The target was a gamma carbonic anhydrase family protein from Myxococcia.

Target sequence: MTSVILPYRGVLPTIDASAFVAPNTSLIGDIRVGAESSVWFGSTLRGDVQPILIGARTSIQDNSVIHATDGWTPTVVGDDCVVGHRVILHGCSIGNRVLVGMGAIVMDGVEVGDDVLIGAGAILTPRTKVPSGTMVLGAPGKVKRELSTEERVSILAGAQHYVAKTREYREILTSA

Starting minibinder sequence: GERERRRREREEDERQFRRNAKSFADTMALLMKLFKKTKSPKVKKEIIEIAKSRIEWFLRVVKRFEENEAKYEKEDQ

The predicted pose of the binder on its target:
């Protein structure tokens, strides 16, 4: 079981040496993955029509899909984010310290600030703007309230947890 | 050729170090702000643990940069 890492029109993904890319993943084209970030089992990142930029210490959890629409915007995810299981990010901009709840869909032109919690299963429709420091729930996604200090710290702690988990899985996959 | 390749690599390493240093500084400033804002001893303790982990990470960043600089100096001799 191996990851599929392919160029598209001569552009190969750039993956920081400290990042973790799990087996059974597909990364194609113009992708940048920052330091201590991770792409977990079954995920597909396809940078064939717009760049995909993933910051540092950000985890893309199992079976998530990242793409974009030709002629629109790149998909950008900042630092210290946790992108939950089975998430779809499609042509959106996401800041730092954002938790994208499992099963959420974030569509083209969506702009998400820093320190945001996107609820599980939320659907952020095209061009939605989410202010920094807020919680978004539902389909269609609506801002519900500001995050508490505890919630902001928890998002950052979650990102840190997956940085540690990355190191653990590197050991598991290299052990005889 | 190889001279230009090494120059580009060294320049890329320096840019990465600057990005990491800025990220570290920004995170520490954020943690201080949150520490001052919360009245919860539990949340304060969590902030300290995050700060410790970021310090350990940045020490690795510094060590890597030092190792790369030493490597480039040897190759230039």
């Amino acid at each position: 079981m191996t990851s599929v890492i392919l160029p598209y029109r001569g552009v190969l993904p750039t993956i920081d040496a400290s990042a973790f890319v799990a087996p059974n993943t597909s990364l194609i084209g113009d992708i940048r993955v920052g330091a201590e970030s991770s792409v977990w089992f079954g995920s597909t990142l396809r940078g064939d029509v717009q760049p995909i930029l993933i910051g540092a210490r950000t985890s893309i959890q199992d079976n998530s899909v990242i793409h974009a629409t030709d002629g629109w915007t790149p998909t950008v995810v900042g630092d210290d984010c946790v992108v939950g299981h089975r998430v779809i990010l499609h042509g959106c901009s996401i800041g730092n310290r954002v938790l994208v709840g499992m099963g959420a869909i974030v569509m083209d032109g969506v702009e998400v600030g820093d320190d945001v919690l996107i609820g599980a299963g939320a659907i952020l429709t095209p061009r939605t703007k989410v202010p920094s420091g807020t919680m978004v729930l539902g389909a269609p996604g609506k801002v519900k309230r500001e995050l508490s200090t505890e919630e902001r710290v928890s998002i950052l702690a979650g990102a840190q947890h997956y940085v540690a988990k990355t190191r653990e899985y590197r050991e598991i996959l290299t052990s005889a | 050729g190889e001279r230009e390749r090494r120059r580009r690599e060294r320049e890329e390493d320096e840019r990465q170090f600057r990005r990491n240093a800025k990220s570290f500084a920004d995170t520490m400033a954020l943690l201080m702000k949150l520490f001052k804002k919360t009245k919860s001893p539990k949340v304060k303790k969590e902030i300290i643990e995050i700060a410790k982990s970021r310090i350990e990470w940045f020490l690795r960043v510094v060590k890597r940069f030092e190792e790369n600089e030493a490597k480039y100096e040897k190759e230039d001799q």

All structures and binding changes were computed predictions, not measurements.

Due to the swaps E46F and K63E, the starting design's predicted interaction was severely undermined. In binder helix 2, Glu46 had only grazed target Val153, and Lys63 had no lasting partner. The candidate could not be placed reliably, and the sparse original contacts did not explain why.

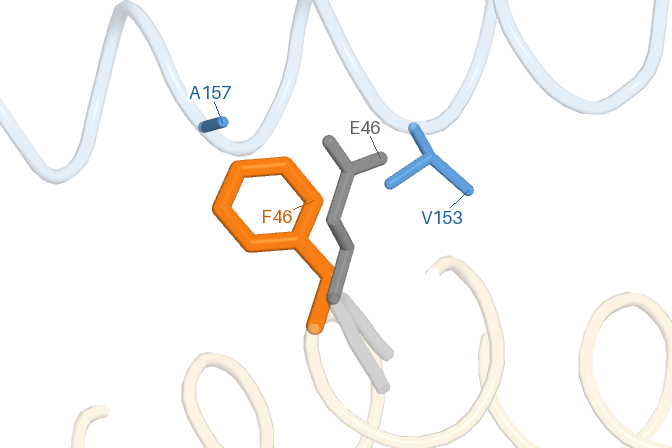
E46F is shown with target Val153 and Ala157, the old side chain in gray, the new in orange and target residues in blue. Only one of the repeated predictions is pictured each time, with dashes for its possible hydrogen bonds; only those that persist from model to model count as bonds in the text.

Against the best design so far, L31I with T38I was predicted to be worse. Binder Leu31, in helix 1, had brushed target Leu156, and loop residue Thr38 had brushed target Thr149. With no dependable model of the new complex, neither swap could be singled out.

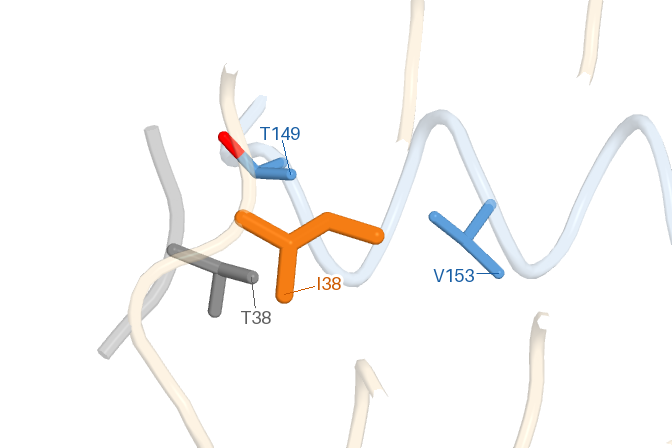
T38I is shown with target Thr149 and Val153.

E46P and R60N, when placed in the best design so far, shifted predicted binding unfavorably. Binder Arg60, in helix 2, had formed a salt bridge with target Glu36, whereas Asn60 held no stable contact. Pro46 still grazed target Val153, but proline may have distorted the helix: binder Ser53 left target Gln160, and binder Arg54 switched its salt bridge from target Asp80 to Glu36.

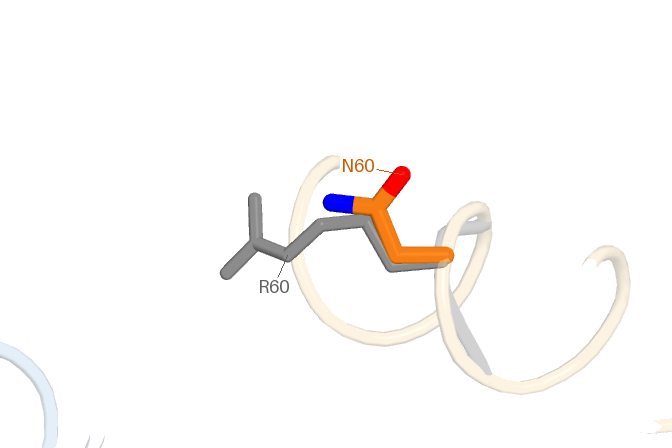
R60N is shown with the old binder laid onto the new pose.

With R54K and R60M, the predicted interaction was greatly weakened. Both binder arginines had made salt bridges from helix 2, Arg54 to target Asp80 and Arg60 to target Glu36. Lysine offers fewer hydrogen bonds and methionine has no charge, which may explain why no reliable binding arrangement emerged.

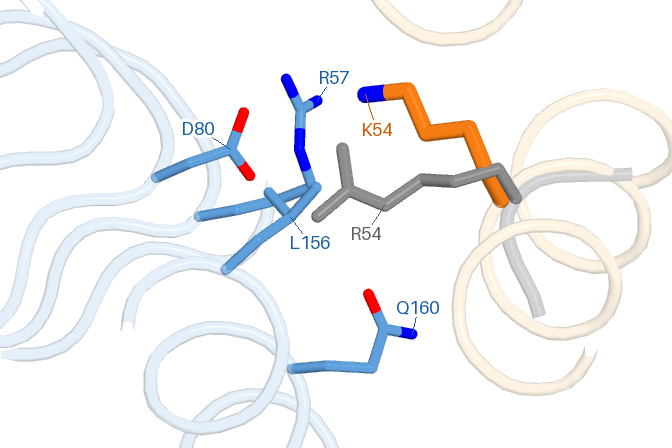
R54K, laid onto the earlier pose, is shown with target Arg57, Asp80, Leu156 and Gln160.

The candidate carrying W57K and R60Q was predicted to be far worse than the best design so far. Binder Trp57, in helix 2, had rested against target Glu36 and hydrogen-bonded to it, so the swaps replaced both partners of that glutamate. The new placement was uncertain, suggesting that a lysine's charge could not stand in for the pair.

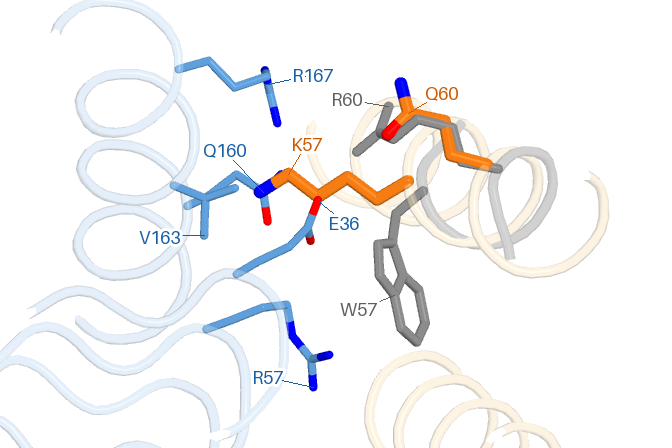
W57K and R60Q, laid onto the earlier pose, are shown with target Glu36, Arg57 and Arg167.

I47G, when introduced alone, lowered predicted binding. Binder Ile47 had packed from helix 2 against target Val153, a contact glycine could not keep. The binder shifted, bringing its Leu30 and Leu31 onto that valine, but this apparently did not make up for losing a hydrophobic side chain to a poor helix former.

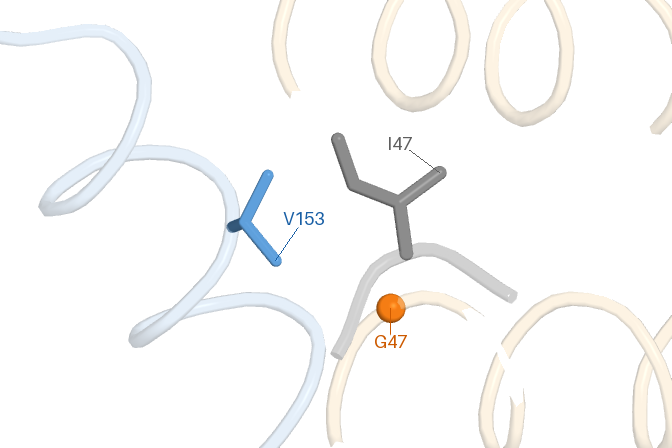
I47G is shown with target Val153.

Due to R60H, the modelled interaction was undermined. Binder Arg60 had paired with target Glu36 while lying near the similarly charged target Arg167, and His60 engaged neither. This single swap suggested that the salt bridge was worth more than the repulsion cost.

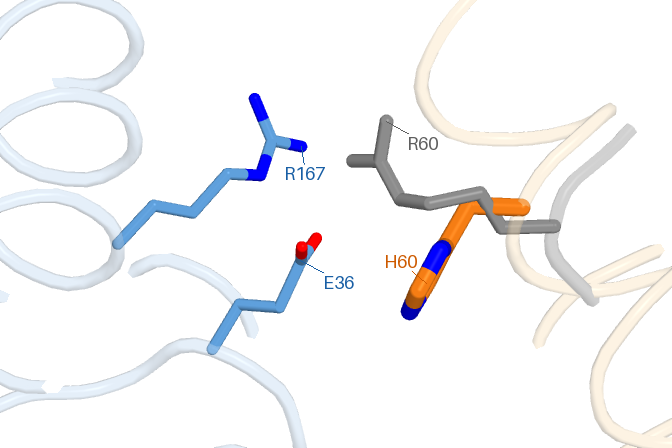
R60H is shown with target Glu36 and Arg167.

Compared with the best design so far, L30V with K37E was predicted to be better. In binder helix 1, Lys37 had sat near the positive target Arg152, whereas Glu37 removed that like-charge pairing and hydrogen-bonded to target Thr149. Val30 kept the leucine's contact with target Arg97. Binder Ser23 also gained a hydrogen bond to target Asp79, and binder Leu34 settled against target Arg152. Charge relief was a plausible cause, although this candidate did not separate the swaps. Both were carried forward.

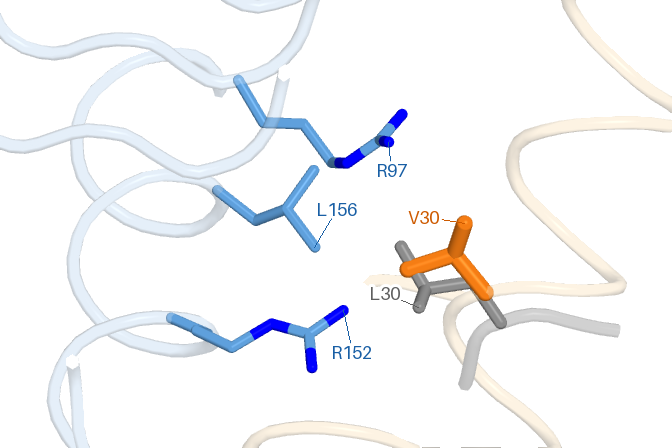
L30V is shown with target Arg97, Arg152 and Leu156.

V30L and I50V, when placed in the new best design, shifted predicted binding sharply downward. The restored Leu30 still lay against target Arg97. In helix 2, Val50 retained the isoleucine's contacts with target Leu156 and Ala157 and added a backbone hydrogen bond to Gln160. However, binder Ser23 lost its bond to target Asp79, and binder Arg54 stopped packing against target Arg57. The smaller valine may also have filled its hydrophobic site less well.

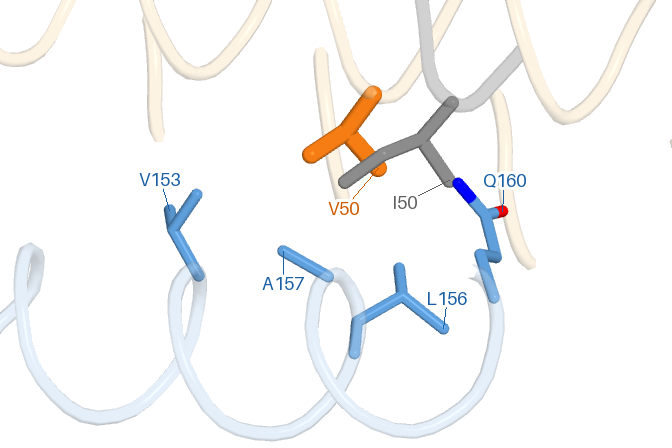
I50V is shown with target Val153, Leu156, Ala157 and Gln160.

Owing to L34S, the predicted interaction was weakened. Binder Leu34, in helix 1, had covered target Thr149, Arg152 and Val153, while serine only skimmed Thr149 and Val153. A new salt bridge between binder Glu37 and target Arg152 apparently could not replace that nonpolar packing.

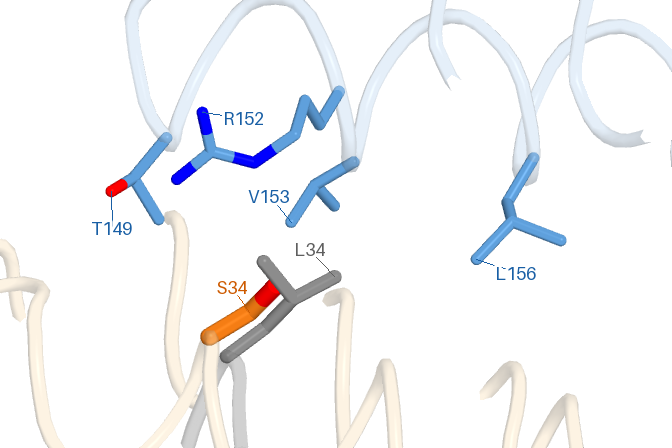
L34S is shown with target Thr149, Arg152, Val153 and Leu156.

Against the best design so far, R54Q was predicted to be far better. Binder Arg54 had bridged to target Asp80 at the price of holding a positive charge beside target Arg57. Neutral Gln54 hydrogen-bonded to both and stayed packed against the arginine. An amide can both donate and accept hydrogen bonds, which probably suited this pair of opposite charges. Binder Thr27 also gained a hydrogen bond to target Asp80, while binder Arg19 and Trp57 gained packing against target Arg32 and Ala56, respectively. The swap was carried forward.

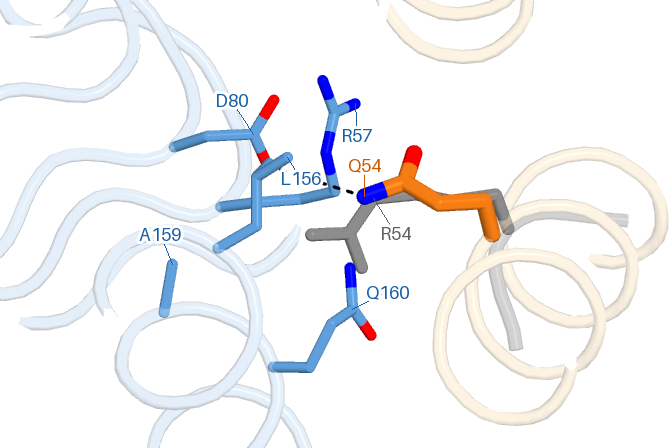
R54Q is shown with target Arg57, Asp80, Leu156 and Gln160.

I50V and W57A, when added to this updated design, greatly reduced predicted binding. Binder Trp57 had spread across target Ala35, Glu36, Ala56 and Arg57, whereas alanine scarcely reached Glu36 and Arg57. Val50 stayed on target Leu156 and Ala157. Losing the broad ring was the more visible change, but either swap could have contributed.

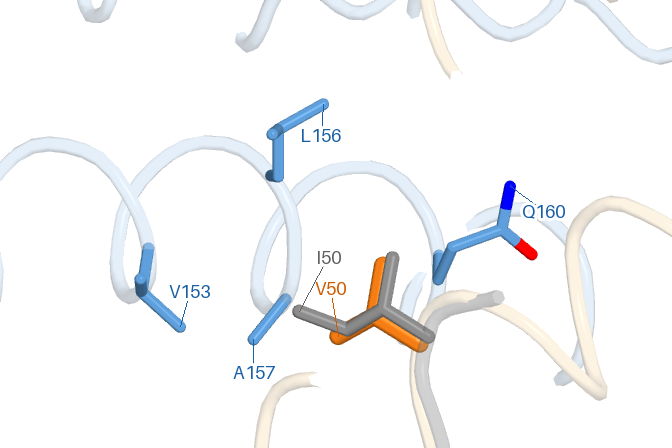
I50V is shown with target Val153, Leu156, Ala157 and Gln160.

Due to N20L, the computed interaction was severely undermined. Binder Asn20, in helix 1, had lightly touched target Ala35 and Ala56. Leucine packed against Ala35, but binder Arg19 left target Arg32, and binder Thr27 lost its hydrogen bond to target Arg57. The bulkier nonpolar side chain may have displaced these neighbors.

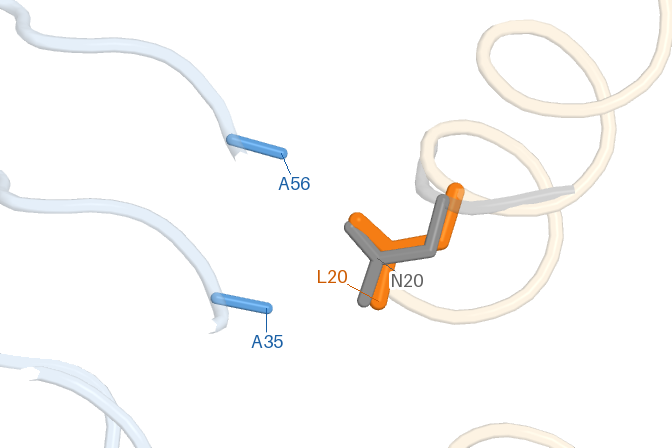
N20L is shown with target Ala35 and Ala56.

Relative to the best design so far, S23T with V30L was predicted to be far worse. Binder Ser23, in helix 1, had hydrogen-bonded to target Arg57 and Asp79, which threonine hardly touched. Binder Arg19 again left target Arg32, and binder Thr27 lost its bond to target Arg57. Leu30 remained on target Arg97. Threonine's extra methyl may have disrupted the polar network, though its effect was not isolated.

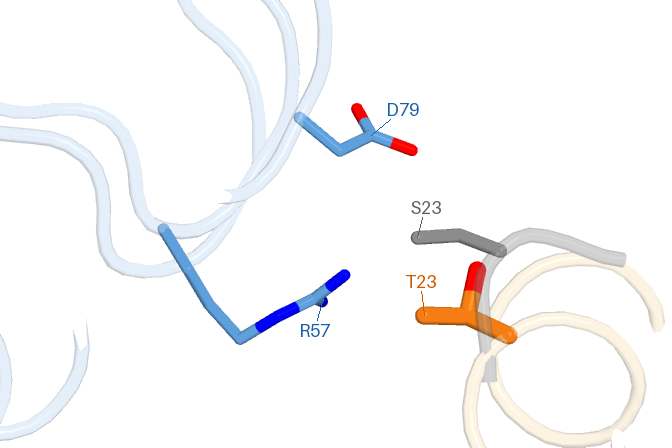
S23T is shown with target Arg57 and Asp79.

V43L, when placed in the best design so far, left predicted binding about where it was. Binder Val43, in helix 2, had rested on target Glu150, and leucine additionally reached Thr149 and Val153. Binder Arg19 lost contact with target Arg32, possibly offsetting the gain. The swap was not kept.

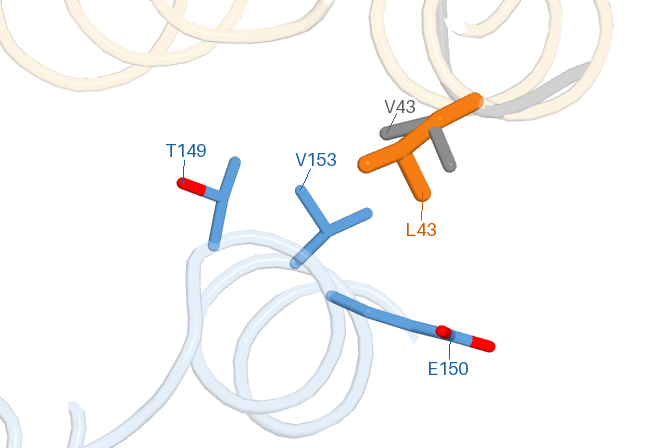
V43L is shown with target Thr149, Glu150 and Val153.

With I50V and S53V, the predicted interaction was greatly weakened. Binder Val53 lay against target Gln160 as serine had, and Val50 added packing and a backbone hydrogen bond to the same residue. Helix 1 lost contacts, however: binder Arg19 with target Arg32, Thr27 with target Arg57, and Leu34 with target Val153. The altered fit of helix 2 may have loosened its neighbor.

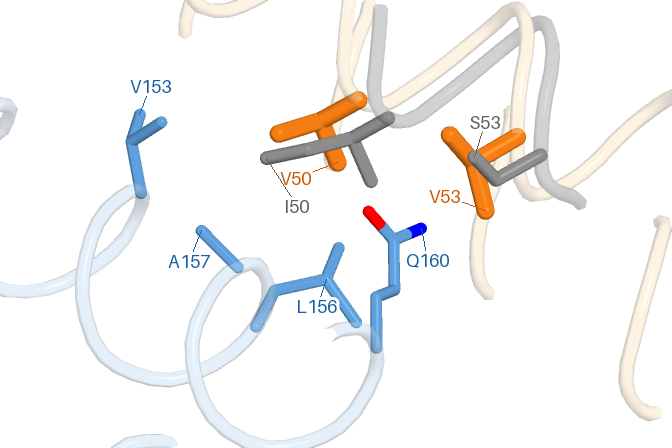
I50V and S53V are shown with target Val153, Leu156, Ala157 and Gln160.

The best design overall carried L30V, K37E and R54Q. It had a confidently modelled interface and was predicted to bind far better than the start.

Final sequence: GERERRRREREEDERQFRRNAKSFADTMAVLMKLFKETKSPKVKKEIIEIAKSQIEWFLRVVKRFEENEAKYEKEDQ

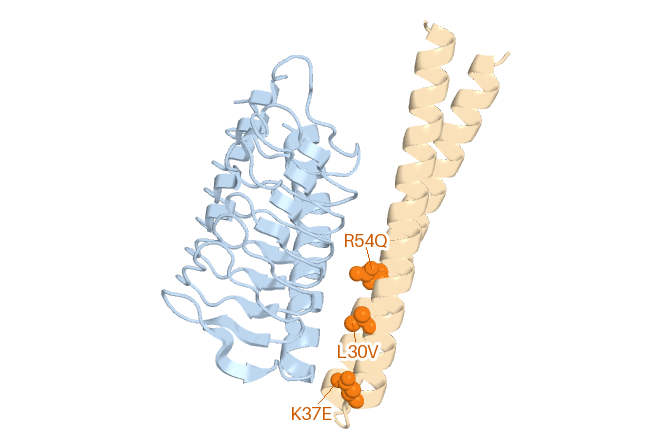
The final complex is shown with the target in pale blue, the binder in pale orange and side chains that differ from the start as orange spheres.

The predictions favored neutral hydrogen-bonding side chains against the target's mixed charges at Arg57, Asp79 and Asp80, supplied by binder Ser23, Thr27 and Gln54. They favored hydrophobic binder residues Leu34, Ile47 and probably Ile50 along the target helix from Thr149 to Ala157, while position 43 accepted valine or leucine. Around target Glu36, the preferred designs kept binder Trp57 for broad packing and Arg60 for its salt bridge. Binder Glu37, near target Arg152, was favored in combination with Val30 on target Arg97.

The predictions disfavored positive charge at binder position 54 and probably 37, very small residues at 34 and 47, and leucine at 20. Every candidate containing I50V fared far worse, though always alongside another swap. Added local packing was not favored when it came with the loss of helix 1's hydrogen bonds to the target.